The target was the transposon-encoded protein TnpV from Tumebacillus, possibly a single domain of it: MNEFNQSPFTEAFAYDTRLGIYVLRPDLHWGQFSEADQKRIGSKWVLICSALTDRVADLEVQMMDALERMYSAKDEEEMHQLNNEMMEYASIACDLNILARKVYDDLAKAHF

The starting design was an 89-residue minibinder: MSEKKKEKLEILEDLNEAHDDIQGAIREVIDALKEGNNIETAEILLKLARIEREVLKLMEEIIEEIAEPDDEDDDDDDFDDFDDFDDFD

The site was almost entirely helical. The binder's first two helices ran from a methionine-rich target patch (M63, M70, M79, M87), across polar N97 and R101, to Y104 and H111. All structures and outcomes here were computed, and no affinity was measured. Each variant was compared with the parent sequence, meaning the best design up to that point.

The first variant, E to G at position 60 with I to M at position 66, left predicted affinity about the same, so the parent stayed. Glycine gave up hydrogen bonds to target S50 and T53, and methionine only grazed target H111. Those helix 2 contacts seemed dispensable.

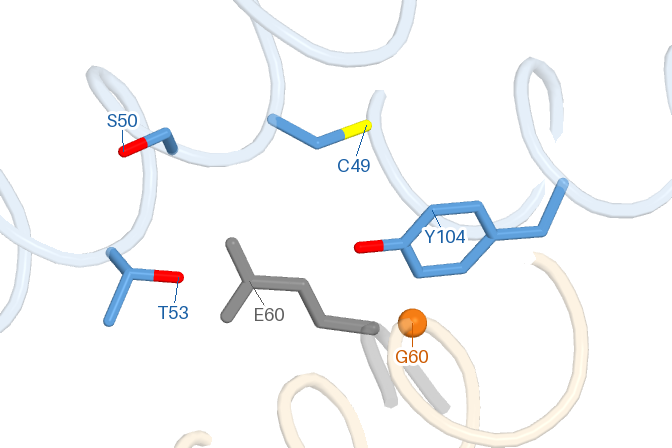
E to G at position 60 near target S50 and T53, with the old side chain gray, the new one orange and target residues blue. Throughout, dashed lines are the polar contacts of just the one model drawn; a bond that most other predictions lack is treated as absent in the text.

With L to F at position 33 and L to P at position 56, predicted affinity fell. Phenylalanine kept the leucine's contacts with target N83 and M87. Proline lost the packing on target A100 and Y104 and, lacking a backbone NH, may have strained helix 2.

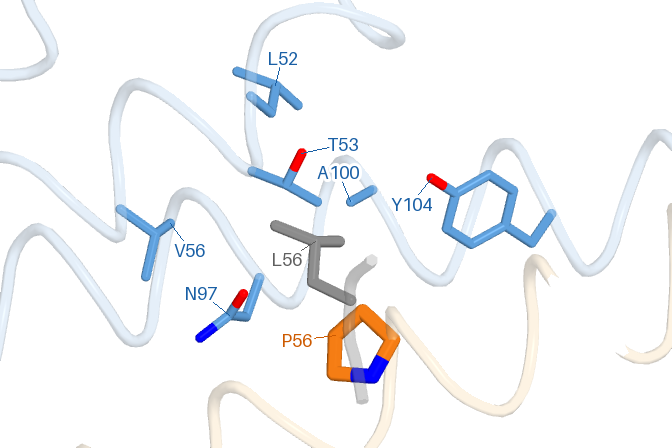
L to P at position 56, with target N97, A100 and Y104.

A large predicted loss followed A to L at position 42, E to L at position 43, L to I at position 46 and E to Q at position 68. The first three positions had faced target M70, L67, Y71, M63 and M64. This variant could not be placed reliably on the target, so contacts could not explain the result.

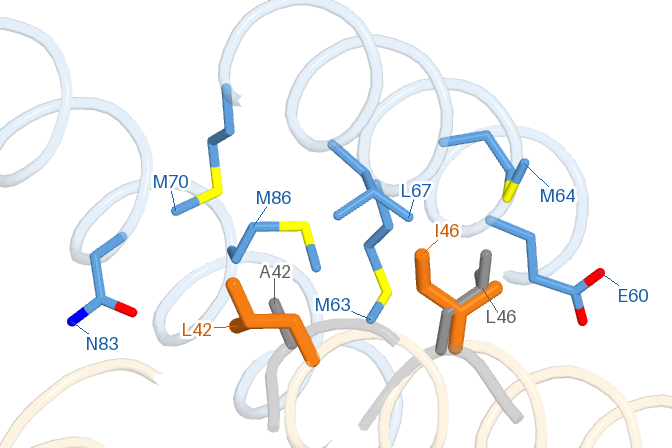
L to I at position 46 and A to L at position 42, with target M63, M64 and M70.

Pairing E to S at position 52 with E to H at position 60 made little predicted difference and was not kept. Serine still hydrogen-bonded to target N97, perhaps all that was needed there, while histidine traded hydrogen bonds for packing on target V46, C49, S50 and Y104.

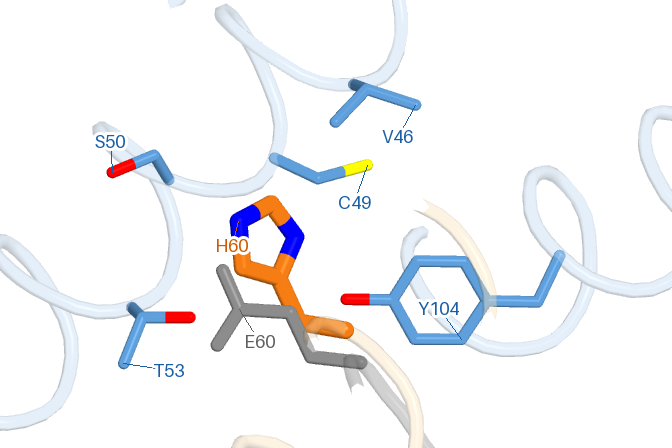
E to H at position 60, with target V46, C49, S50 and Y104.

R to M at position 27 and A to H at position 67 also left predicted affinity level and the parent in place. Position 27 was peripheral. Histidine reached target H111 and the L107 backbone, but binder I66 came off H111, possibly offsetting this.

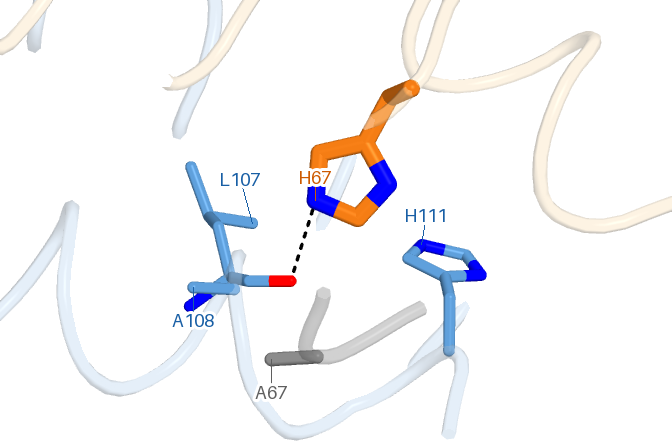
A to H at position 67 near target L107 and H111, with the old binder overlaid on the new pose.

The next variant combined K to N at position 5, E to R at position 52, L to P at position 56 and I to W at position 63, and was expected to reduce affinity. Although tryptophan packed on target L107, A108 and H111, arginine lost the hydrogen bond to target N97, and proline again left target A100. Binder R50 also lost its salt bridge to target E60.

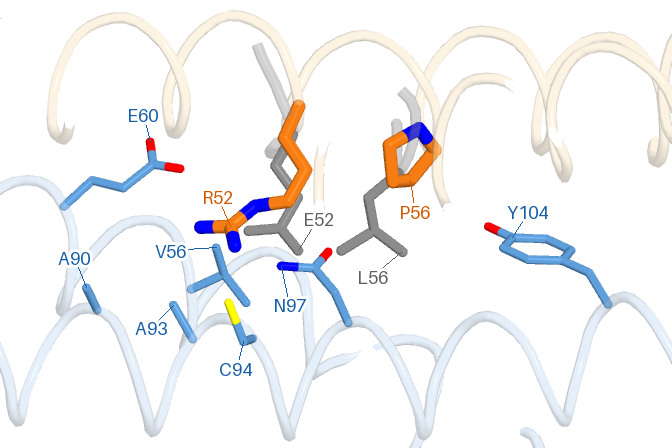
E to R at position 52 and L to P at position 56, with target N97 and Y104.

Predicted affinity rose with I to P at position 39, M to E at position 59, E to G at position 60 and D to V at position 86, and this variant became the parent sequence. Proline packed on target Y71 and M79 from the start of helix 2, where its ring plausibly fitted without breaking the helix. Glutamate still packed on target Y104, glycine only brushed it, and valine made no lasting contact. No single replacement could be credited.

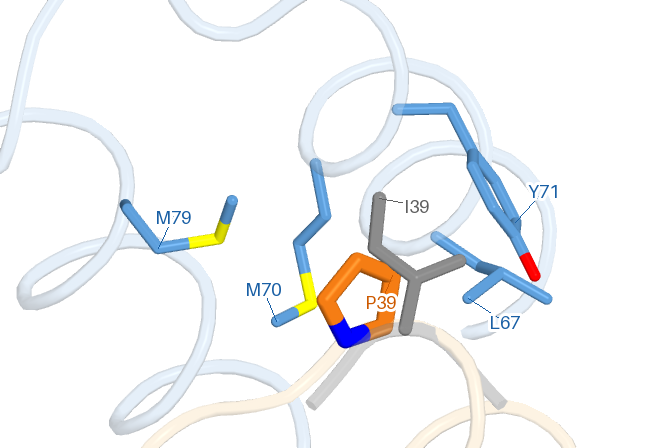
I to P at position 39, with target M70, Y71 and M79.

Combining H to Q at position 19, Q to T at position 23, P to R at position 39 and G to D at position 60 was predicted to diminish binding. Glutamine and threonine both hydrogen-bonded to target N97, arginine packed on target M70, Y71 and M79, and aspartate made only glancing contact. The binder shifted on the target, but the cause of the loss was unclear.

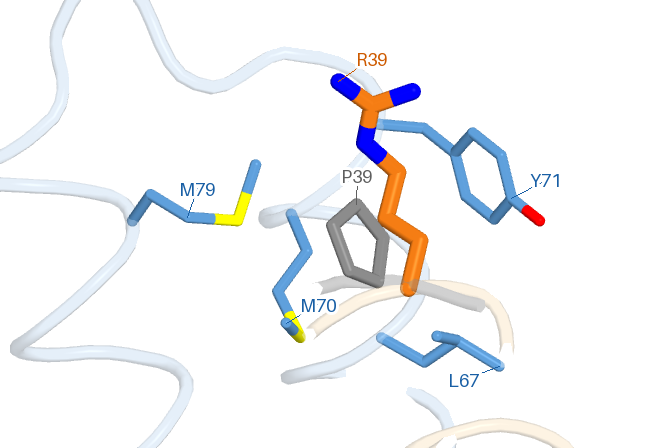
P to R at position 39, with target M70, Y71 and M79.

L to Y at position 12 and N to A at position 37 gave a predicted gain, and both were carried into a new parent sequence. In helix 1, the leucine had only skimmed target A108, whereas tyrosine packed on target Y104 and hydrogen-bonded to the side chain and backbone of D105. Binder N16 also gained a hydrogen bond to that aspartate. Alanine kept the loop's packing on target M79 and N83, making tyrosine the likelier contributor, though it was never tested alone.

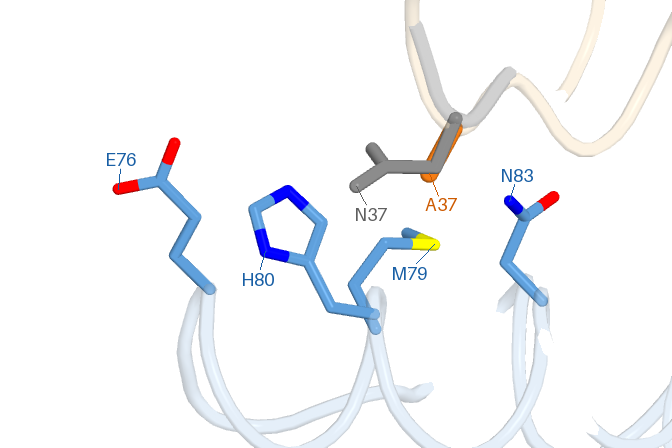
N to A at position 37, with target M79 and N83.

After N to W at position 16, Q to V at position 23, L to W at position 45 and E to N at position 52, predicted affinity fell sharply. W45 extended its packing to target M86 and Y89, but W16 lacked the side-chain hydrogen bonds to target R101 and D105, and valine lost the bond to the target C94 backbone. Extra bulk apparently could not make up for these polar contacts.

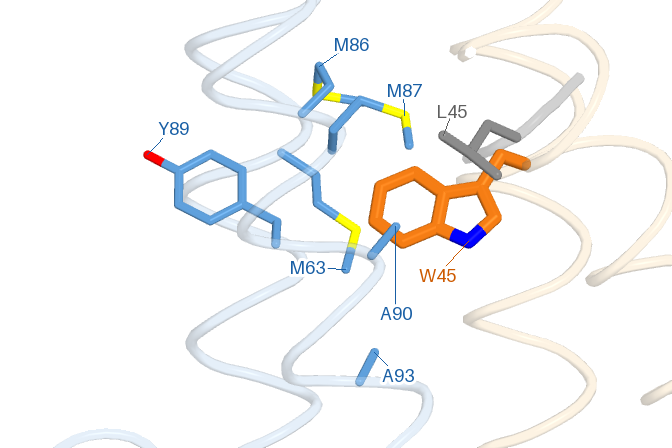
L to W at position 45, with target M63, M86, Y89 and A90.

Predicted affinity held steady with Y to W at position 12, N to D at position 16, K to I at position 34 and E to Q at position 40, so none was kept. Tryptophan still covered target Y104, and aspartate formed a salt bridge with target R101, perhaps compensating for lost hydrogen bonds to target D105. Contacts at positions 34 and 40 were unchanged.

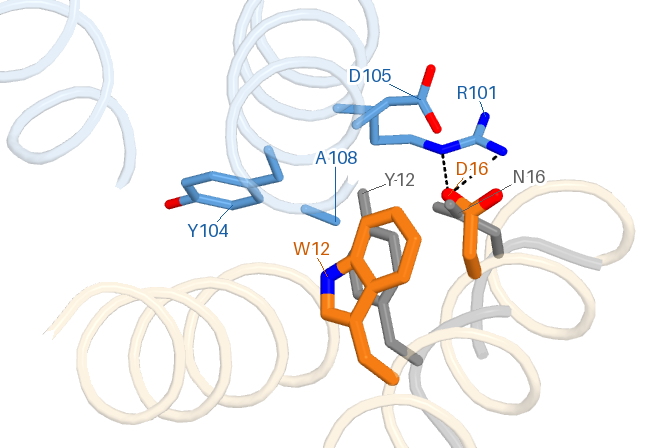
Y to W at position 12 and N to D at position 16, with target R101, Y104 and D105.

There was a predicted loss for K to M at position 5, L to D at position 33, P to F at position 39 and E to L at position 43. Aspartate hydrogen-bonded to target N83 but put a charge against M87, probably a poor match. Phenylalanine left target M70 and M79, and leucine could not hydrogen-bond to target Y71.

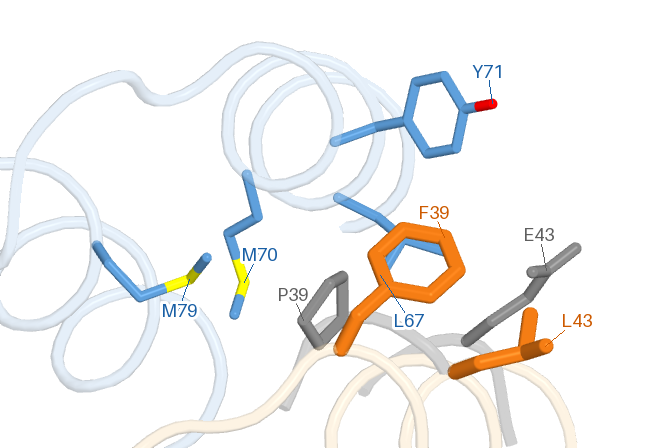
P to F at position 39 and E to L at position 43, with target L67, Y71 and M79.

N to S at position 16 with E to H at position 52 was expected to reduce affinity. Histidine preserved the contacts with target C94 and N97, but the shorter serine kept only a backbone hydrogen bond to target R101. Binder H19 also let go of target N97, suggesting a loosened polar network.

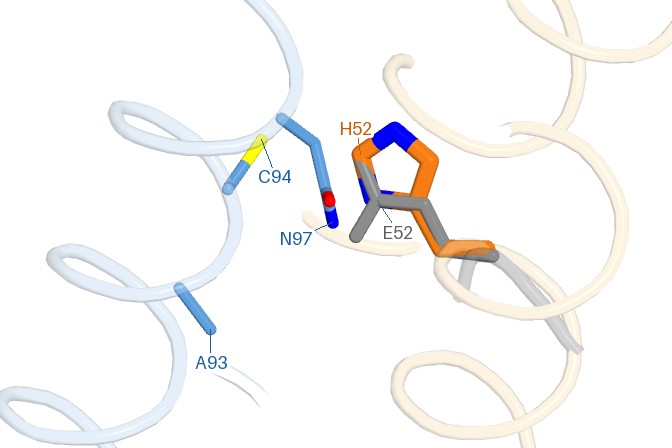
E to H at position 52, with target C94 and N97.

R to K at position 27 and A to S at position 42 had no clear effect on predicted affinity, and the parent remained. Lysine made no steady contact, while serine, little larger than alanine, still fitted against target M70 and M86.

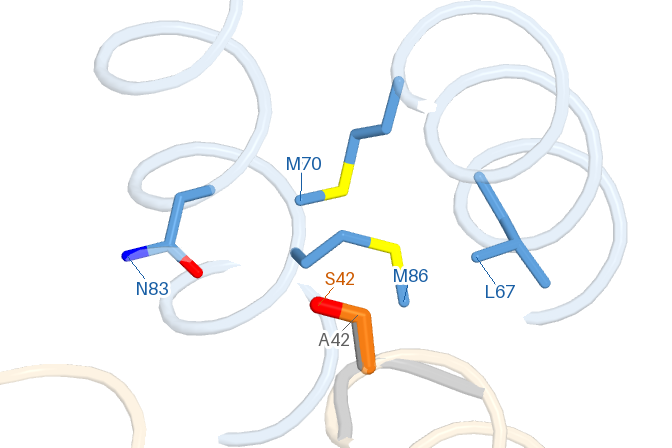
A to S at position 42, with target M70 and M86.

Predicted affinity dropped with K to R at position 5 and I to P at position 66. Arginine remained marginal, while proline and neighboring binder A67 both lost target H111. Since methionine at 66 had been tolerated with little contact, distortion of the helix was a plausible cause.

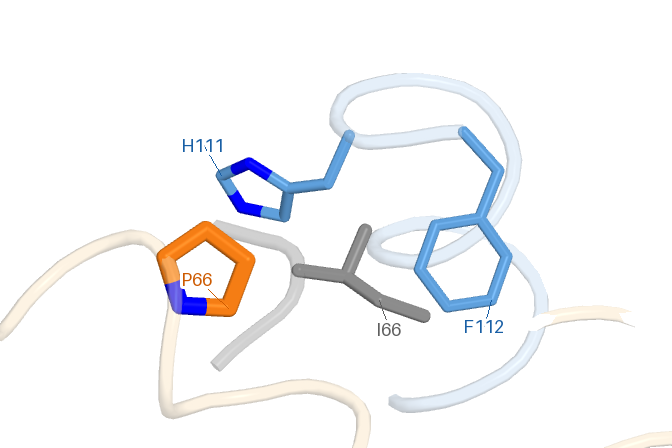
I to P at position 66, with target H111 and F112.

Y to N at position 12, D to N at position 20, E to N at position 40 and E to G at position 43 were together predicted to diminish binding. N12 no longer reached target Y104 or D105, and N20 reduced a salt bridge with target R101 to a hydrogen bond. N40 took over the bond to target Y71, but glycine gave up most packing on target L67. Any of these losses could have contributed.

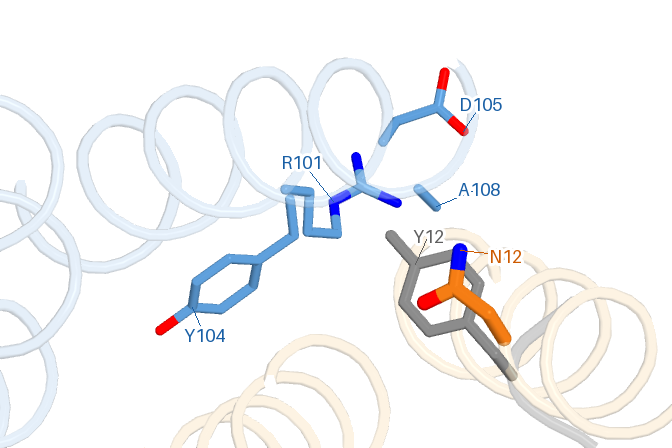
Y to N at position 12, with target Y104, D105 and A108.

For N to Y at position 16 with E to L at position 52, predicted affinity fell. Tyrosine packed on target R101 and D105, and leucine on target C94 and N97, but neither side chain retained its predecessor's hydrogen bonds. This stretch seemed to need polar partners more than covering.

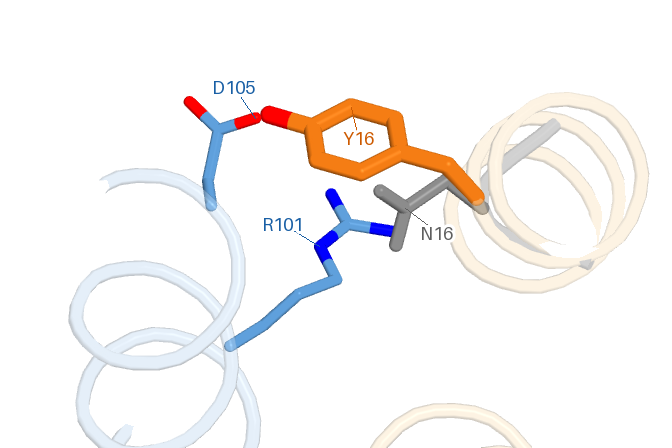
N to Y at position 16, with target R101 and D105.

L to D at position 33 and I to M at position 63 produced a large predicted loss. Aspartate hydrogen-bonded to target N83 but no longer packed on it or on M87, and the binder's new methionine lost target L107. Hydrophobic contact had thinned at both ends of the site, a likely reason.

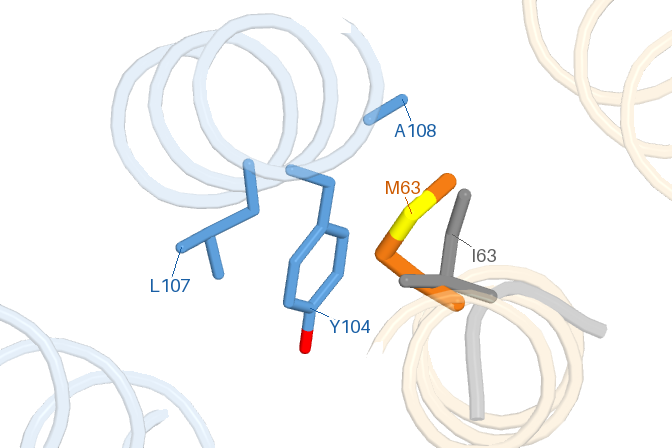
I to M at position 63, with target Y104, L107 and A108.

L to V at position 33 with E to Q at position 59 was predicted to diminish binding greatly. The shorter valine kept target M87 but stopped packing on N83, and glutamine only grazed target Y104. Binder H19 also lost its hydrogen bond to target N97. These modest changes did not fully explain so large a drop.

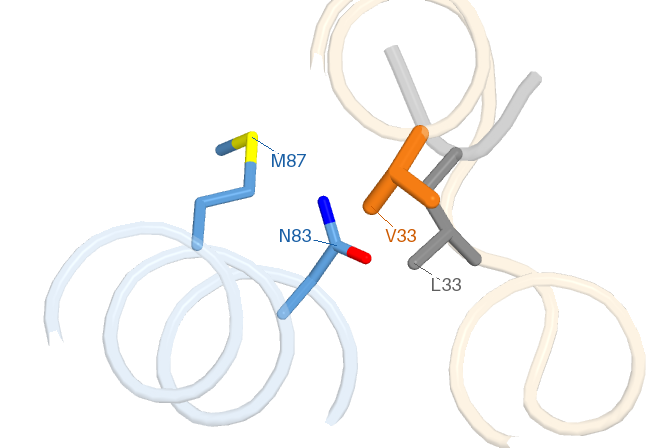
L to V at position 33, with target N83 and M87.

The best design overall, with a confidently modelled interface and a large predicted gain over the start, was: MSEKKKEKLEIYEDLNEAHDDIQGAIREVIDALKEGANPETAEILLKLARIEREVLKLEGEIIEEIAEPDDEDDDDDDFDDFDDFVDFD

It carried L to Y at position 12, N to A at position 37, I to P at position 39, M to E at position 59, E to G at position 60 and D to V at position 86.

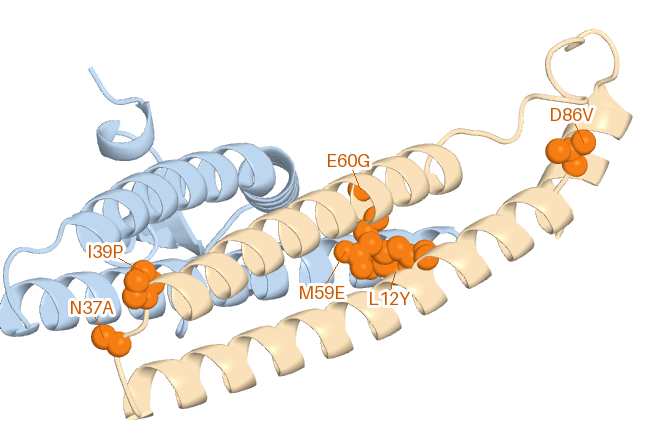
The final complex, with the target pale blue, the binder pale orange and side chains that differ from the start as orange spheres.

Replacements always came in groups, so preferences at single positions were inferences. Against the target's methionine-rich patch, the predictions favored binder L33, P39, L45 and L46, a small side chain at 42, and E43 to reach target Y71. In the polar middle they favored asparagine or aspartate at 16 and D20 for target R101, with H19 and glutamate or serine at 52 for target N97. Around target Y104 they favored an aromatic residue at 12, supported by L56 and I63. Binder positions 27 and 60 had some latitude. The predictions argued against proline at 56 or 66, replacing L33, especially with aspartate or valine, and trading the central hydrogen bonds for hydrophobic bulk.